# Designing a nanobody against ribosomal RNA methyltransferase H

The target was ribosomal RNA large subunit methyltransferase H from an Oscillospiraceae bacterium.

Target sequence: MLKINIIAIGRLSIKYLNDGVNDYIGRIKRFYNINVIELPEVRPQDDSEKSILSSLEQEGIKIRERLEKNKGVVIALAVEGNRTGTEEFAELITGYSLVSSTINFVIGSHLGLSENVKKSADYLLSLSDMTMTHQFARLMLVEQIYRAATIEKGMKYHRG

Starting nanobody, numbered sequentially along the chain: QVQLVETGGGLVQAGGSLRLSCAASGNLSGSVIFGWYRQAPGKQRELVAAIAVNGTKNYADSVQGRFTISRDNAKNAVYLQMNSLTPEDTAVYFCNARNFKRGSSKGFADYWGQGTQVTVSS

Co-folded model of the target and the binder:
């Protein structure tokens, strides 16, 4: 069974988003061994670029430490990443399962991910051209993972 | 547009070693999974090993511990070091590249080489 880790910076503070993510996590467990790993956000001291980059690098160190404990494919979510449709996302999961039984999705805070985390990823993913909060992006990701699983099994959740 | 060329096949005695190489020509950039597949006479093509751009790799159970896949990203090349060969490893070996292209409607493109024969004598 494919193992999927979602390594995310910060907690879901909005209840309906947390409930939605937990609902989809529960549905995914029939198909994949899925885990959510929440890491603490590092707040910048001020709005300067240097302060933001320092905070992102500190988060990046923690992310890379967790990835070392969960070796596998790394897919990082980034605004500059590859935009994919639903079927293409399902094929991405299937394709990377050829190289590992573990796929790690990495989601940053509203400030994004450090450059070192993005450079170390096997794939950069963009969920949408539209702007969304990082908490909503986590919900969108788990819904798409579930949808991809149903496409793989030929189930009727996805209208093709 | 993209061509894969395998080299390094041949005849070897059981217990011996071979190193296969596959170089991609053309515009192959971005997130690429390289794979080695093999097909013995009368059998279906099977995955031998696969490797992602940052070195994450996987092997078929039948070759685990004997074969090593590696890649050189600057050259768009993939290699298969095959040790402790047995007659059951005799097959045509194919290089595969799966390119997850940005903006592609299919999300990926698959490229295959023509294959190189590996024959292991007992």
């Amino acid at each position: 069974m494919l193992k999927i880790n979602i390594i995310a910076i910060g907690r879901l503070s909005i209840k309906y988003l947390n409930d939605g993510v937990n609902d989809y996590i529960g549905r995914i467990k029939r198909f994949y061994n899925i885990n959510v790993i929440e890491l603490p956000e590092v707040r910048p001291q001020d709005d300067s670029e240097k302060s933001i980059l320092s905070s992102l690098e500190q988060e990046g160190i923690k992310i890379r430490e967790r990835l070392e404990k969960n070796k596998g494919v790394v897919i990082a979510l980034a605004v500059e990443g590859n935009r994919t449709g639903t079927e293409e996302f399902a094929e991405l999961i299937t394709g990377y399962s050829l190289v590992s039984s573990t796929i790690n999705f990495v989601i940053g805070s509203h400030l994004g991910l450090s450059e070192n985390v993005k450079k170390s990823a096997d794939y950069l993913l963009s969920l949408s051209d539209m702007t969304m909060t990082h908490q909503f992006a986590r919900l969108m990701l788990v819904e798409q993972i579930y949808r991809a699983a149903t496409i793989e099994k030929g189930m009727k959740y996805h209208r093709g | 547009q993209v061509q894969l060329v395998e080299t390094g096949g041949g005849l070897v005695q059981a217990g011996g070693s071979l190193r296969l190489s596959c170089a991609a020509s053309g515009n192959l950039s971005g997130s690429v999974i390289f794979g080695w597949y093999r097909q013995a006479p009368g059998k279906q093509r099977e995955l031998v090993a696969a490797i992602a751009v940052n070195g994450t790799k996987n092997y078929a159970d039948s070759v685990q511990g004997r074969f090593t896949i590696s890649r050189d990203n600057a050259k768009n090349a993939v290699y298969l070091q095959m040790n402790s060969l047995t007659p059951e490893d005799t097959a045509v070996y194919f290089c595969n590249a799966r390119n997850f292209k940005r903006g592609s409607s299919k999300g990926f493109a698959d490229y295959w080489g023509q294959g190189t024969q590996v024959t292991v004598s007992s």

All structures and binding effects described here were predicted by computation, not measured in a laboratory.

## Round 1: I51→F and T56→H

The CDR2 substitutions I51→F and T56→H left predicted binding essentially unchanged. Position 51 only grazed target V99 with either side chain. Like the threonine, H56 lay against target G72, but it also reached V73 and V99 and hydrogen-bonded to D122. Meanwhile, binder N54 lost hydrogen bonds to target S120 and D122, so gains and losses may have cancelled. The starting design remained the template.

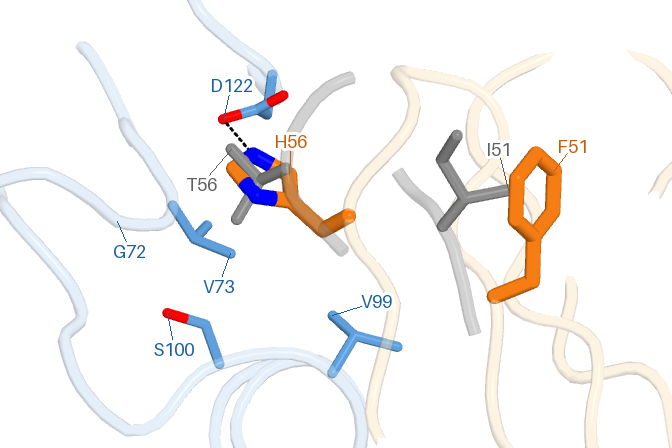
T56→H and I51→F near target G72, V73, V99 and D122, with old side chains gray, new ones orange and target residues blue. These views use one predicted model apiece and draw its polar contacts as dashes; the text goes by what most predictions agree on, which may be fewer bonds.

## Round 2: K101→G and R102→T

With K101→G and R102→T in CDR3, predicted binding improved. Neither original residue had held a steady contact. Now the backbone of G101 hydrogen-bonded to E88 on a target helix, and T102 brushed the same glutamate. Glycine's flexibility may have let the loop approach, though the substitutions were not tested separately. Both entered the template.

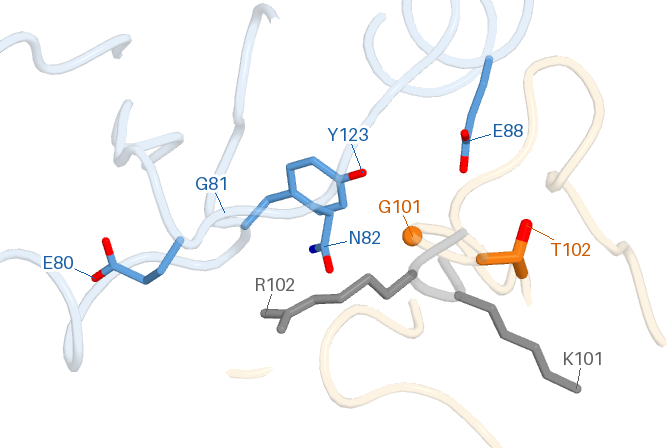
K101→G and R102→T near target N82, E88 and Y123.

## Round 3: A50→Y and A52→Y

Introducing A50→Y and A52→Y in CDR2 made a far poorer predicted binder, which could not be placed reliably on the target. A50 had rested against target L98 and V99, and A52 against Y96, V99 and D122. Methyl groups that close to the surface probably left too little room for one or both aromatic rings. The alanines stayed.

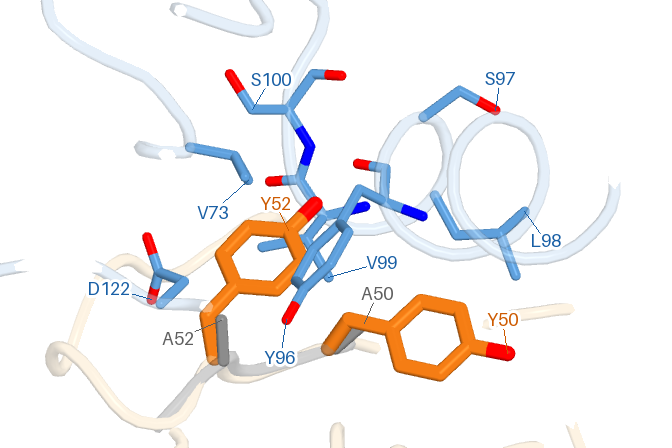
A50→Y and A52→Y laid onto the earlier design's pose, near target Y96, L98, V99 and D122.

## Round 4: S105→P

S105→P in CDR3 was predicted to be neutral and was not adopted. Neither residue made a lasting target contact, and the loop apparently tolerated proline's backbone restriction without profiting from it.

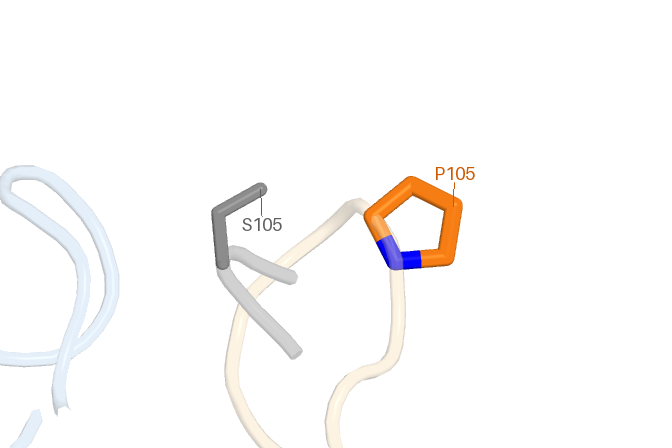
S105→P, with the old binder laid onto the new pose and no target residue close enough to draw.

## Round 5: G107→D

The calculation showed no real preference for G107→D in CDR3. Glycine had skimmed target E88, whereas aspartate had no steady partner. Binder G101 lost its hydrogen bond to E88 while G103 gained one to target N82, suggesting an even trade within the loop. The template kept G107.

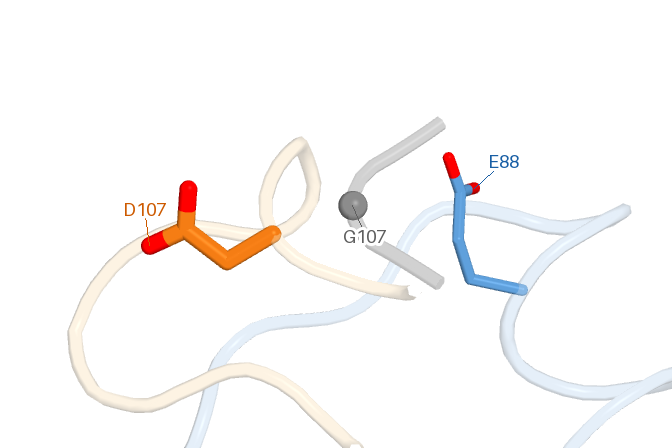
G107→D beside target E88.

## Round 6: A52→R and G107→Q

Together, A52→R in CDR2 and G107→Q in CDR3 sharply reduced predicted binding, leaving no trustworthy bound model. Position 107, at the fringe near target E88, had already tolerated aspartate. Suspicion therefore fell on the long arginine, which replaced an alanine nestled among target Y96, V99 and D122, but its effect was not isolated. Both were discarded.

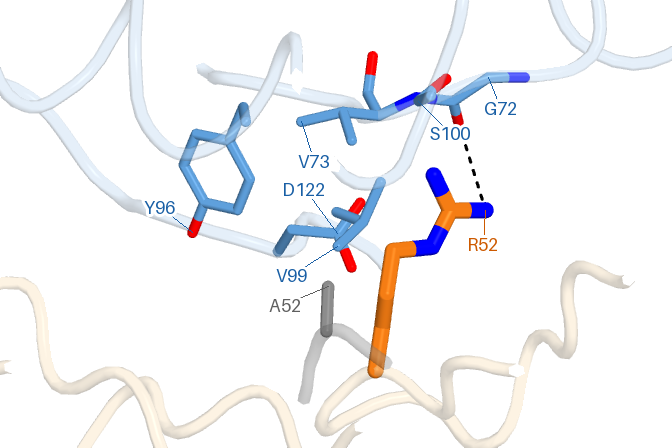
A52→R among target Y96, V99 and D122.

## Round 7: I33→Y and F108→Y

The pairing of I33→Y in CDR1 with F108→Y in CDR3 was strongly disfavored by the calculation and was dropped. I33 had sat against target G95 and Y96, and F108 against E91, but the variant's position was too uncertain to assign contacts. A tyrosine might have crowded the helix at G95, although the added hydroxyl at 108 could also have contributed.

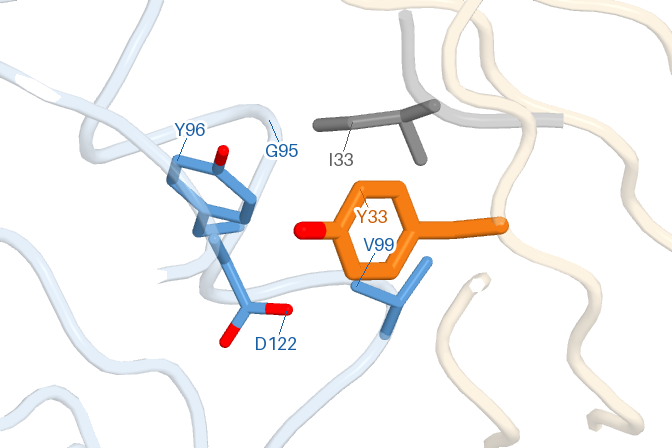
I33→Y near target G95, Y96 and V99.

## Round 8: S104→R

Predicted binding hardly changed with S104→R in CDR3. Serine had no stable partner, while arginine formed a salt bridge with target D129, and binder A50 lost contact with target V99. Peripheral salt bridges often yield little because they compete with water, which may have applied here. S104 was retained.

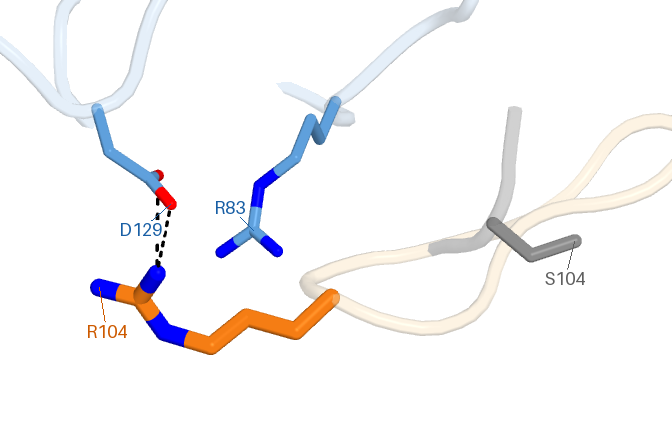
S104→R near target R83 and D129, with the old binder laid onto the new pose.

## Round 9: A52→G

A52→G in CDR2 was predicted to make little difference. Removing the methyl group gave up contacts with target Y96 and D122 and left only a faint one with V99. Those contacts seemingly mattered less than having a residue small enough to fit. The template kept alanine.

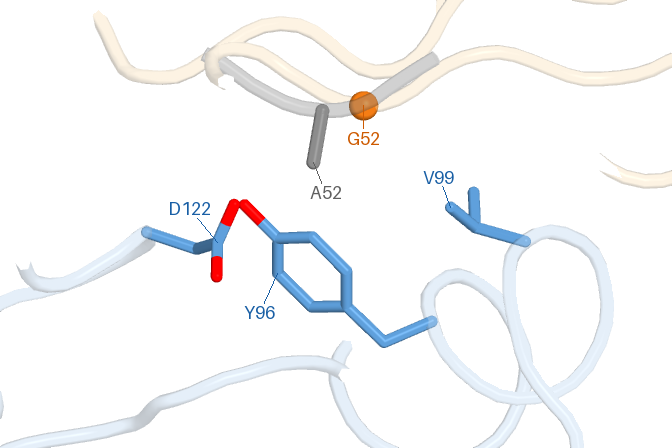
A52→G near target Y96, V99 and D122.

## Round 10: F100→N and G101→A

In CDR3, F100→N with G101→A was predicted to be highly deleterious, and no dependable pose emerged. F100 had contacted target E91, L92 and Y123, while G101 bonded to E88. Asparagine could hardly replace the ring's broad nonpolar surface, and alanine may have constrained the backbone. Either could explain the result, and neither was kept.

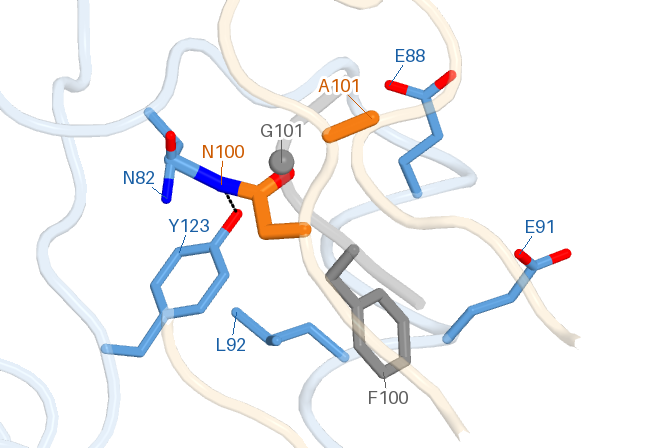
F100→N and G101→A near target E88, E91, L92 and Y123.

## Round 11: I33→D

On its own, I33→D in CDR1 gave a much poorer predicted binder with no well-defined placement. Isoleucine had covered target G95 and Y96, where a carboxylate would probably lose water without gaining a charged partner. This suggested that the site needed a hydrophobic side chain, and I33 stayed.

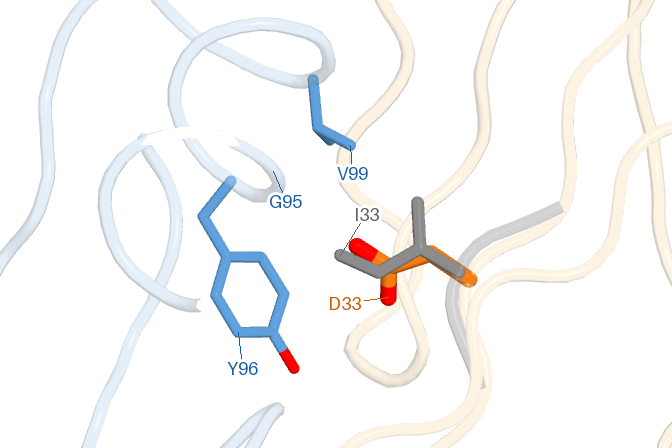
I33→D laid onto the earlier design's pose, near target G95, Y96 and V99.

## Round 12: K57→R and F108→V

Combining K57→R in CDR2 with F108→V in CDR3 left predicted binding about the same. Both basic residues merely brushed target V99. Valine preserved the phenylalanine's contact with target E91 and added a hydrogen bond to it through its own backbone, so an aromatic ring appeared dispensable at 108. The template did not change.

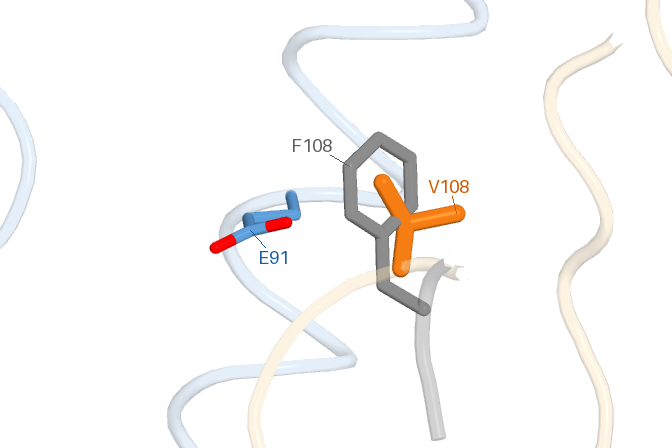
F108→V beside target E91.

## Round 13: V32→D

V32→D in CDR1 produced a better predicted binder and became the template. Neither valine nor aspartate contacted the target consistently, so direct contacts did not explain the gain. The nanobody did settle differently: its I33 reached target V99 and its F100 reached G95 and Y96, while its S31, A50 and A52 each lost some contact. The benefit may have come through this repositioning.

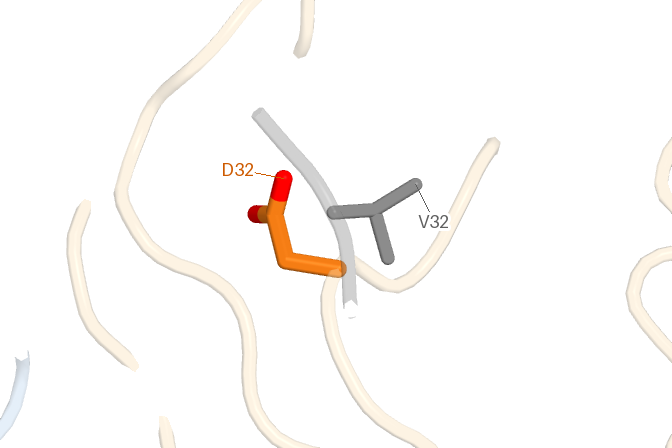
V32→D, with no target residue close enough to draw.

## Round 14: K57→R

Tested alone on the new template, K57→R was predicted to be neutral. The exchange preserved the positive charge and the glancing contact of this CDR2 position with target V99. Binder F108 picked up contact with target E91 to no evident advantage, and lysine remained.

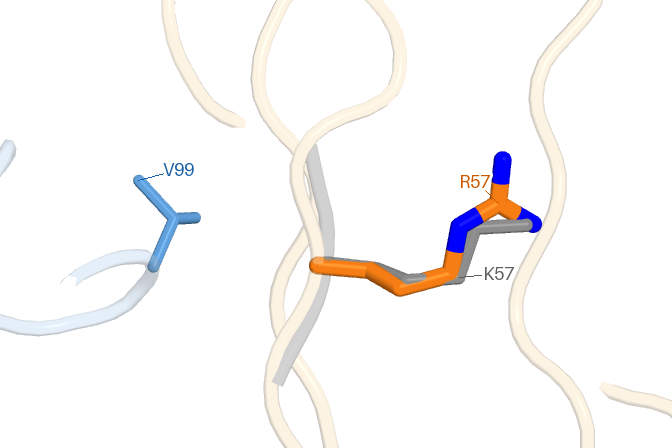
K57→R beside target V99.

## Round 15: A52→T and N54→T

The CDR2 pair A52→T and N54→T was neither favored nor disfavored by the calculation. A52 had contacted target V99, whereas T52 also met Y96 and hydrogen-bonded to D122. N54 already bonded to that aspartate, and T54 added a backbone hydrogen bond and close packing. However, the binder moved and its A50 and R98 lost target L98, perhaps offsetting these gains. The pair was not carried forward.

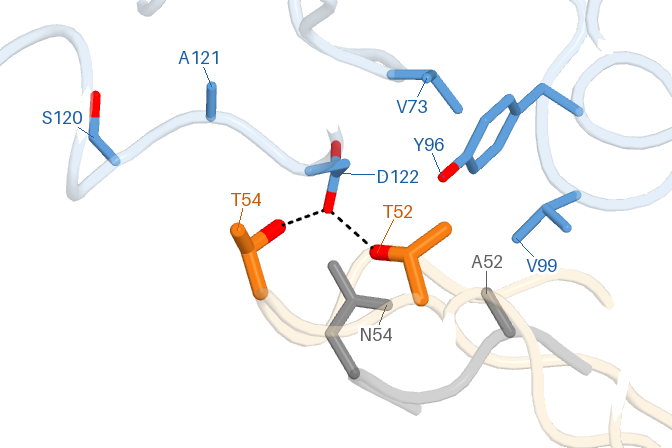
A52→T and N54→T near target Y96, V99 and D122.

## Round 16: N54→T and F108→T

When N54→T in CDR2 was joined by F108→T in CDR3, predicted binding improved. T54 again lay against target D122, bonding through both backbone and side chain. In this template F108 had touched target T84, E88 and L92; in a readjusted pose, T108 instead made backbone and side-chain hydrogen bonds to E91.

Threonine suits such acidic partners because its short side chain lets the hydroxyl and backbone amide approach the same carboxylate. Neither substitution was tested alone, so the credit belonged to the pair, and both joined the template.

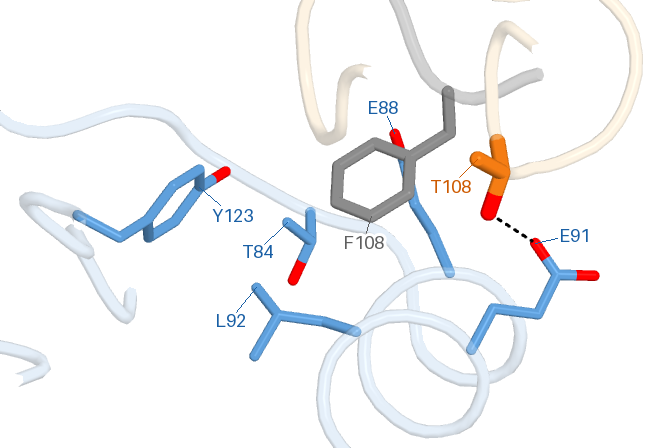
F108→T near target T84, E88, E91 and L92.

## Round 17: T56→V

T56→V in CDR2 had little effect on predicted binding. The similarly shaped valine kept the contacts with target G72 and V99 but lost V73, suggesting that the threonine hydroxyl contributed little. T56 stayed in the template.

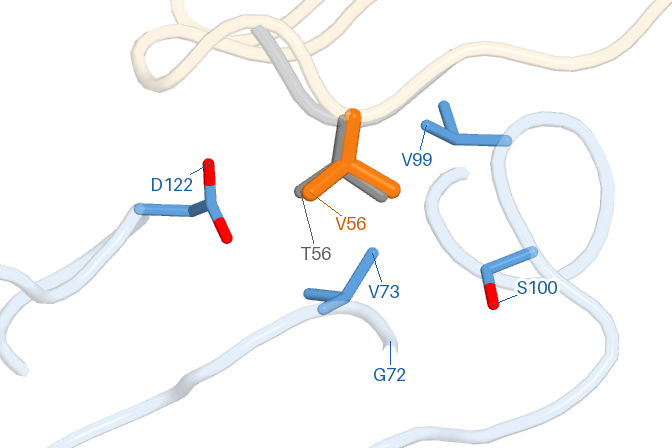
T56→V near target G72, V73 and V99.

## Round 18: V53→I and T56→R

V53→I with T56→R in CDR2 greatly reduced predicted binding. I53 lost the valine's faint contact with target D122. R56 kept the threonine's contacts with target G72, V73 and V99, adding a hydrogen bond to the G72 backbone and a salt bridge to D122. Yet binder T54 lost its backbone bond to D122, A52 left that residue, and A50 left target V99. Arginine may have disrupted a better arrangement, though isoleucine could share the blame. Both were rejected.

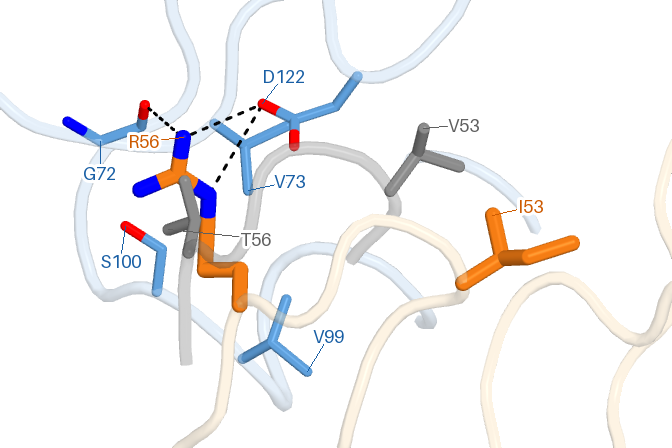
T56→R and V53→I near target G72, V73, V99 and D122.

## What this target wants from a binder

The best design came from round 16. It carried V32→D, N54→T, K101→G, R102→T and F108→T, and was a far better predicted binder than the starting nanobody.

Final sequence: QVQLVETGGGLVQAGGSLRLSCAASGNLSGSDIFGWYRQAPGKQRELVAAIAVTGTKNYADSVQGRFTISRDNAKNAVYLQMNSLTPEDTAVYFCNARNFGTGSSKGTADYWGQGTQVTVSS

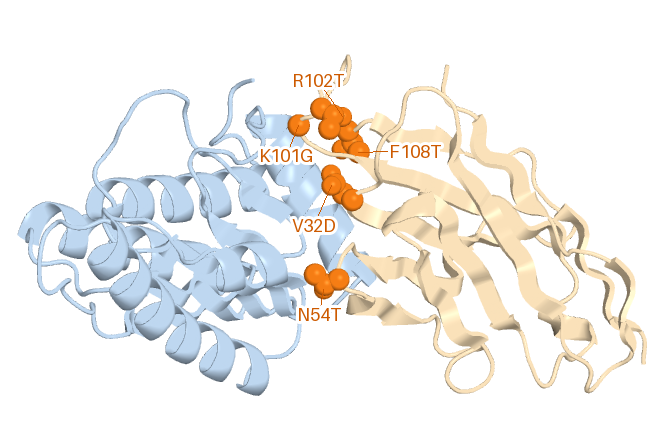
The final complex, with the target pale blue, the binder pale orange and side chains that differ from the start shown as orange spheres.

The predictions favor hydrophobic cover along the target helix, with binder I33 against G95, Y96 and V99, and binder F100 against E91, L92, Y96 and nearby Y123. Target L98 and V99 were further held by the binder's framework L47, A50, T56 and N58, the last hydrogen-bonding to the L98 backbone.

Around that patch, the predictions favor small, uncharged hydrogen-bond donors facing the target's acids: T54 at D122, T108 at E91 and the G101 backbone at E88. They also favor aspartate at binder position 32, which ended up against target Y123, and small residues at 50 and 52.

Aspartate at binder position 33 is expected to hurt. Judging from paired substitutions, so might tyrosine at 33, bulk at 50 or 52, loss of the F100–G101 pair, or arginine at 56. Extra contacts alone were an unreliable guide, since even new salt bridges came with unchanged or reduced predicted binding.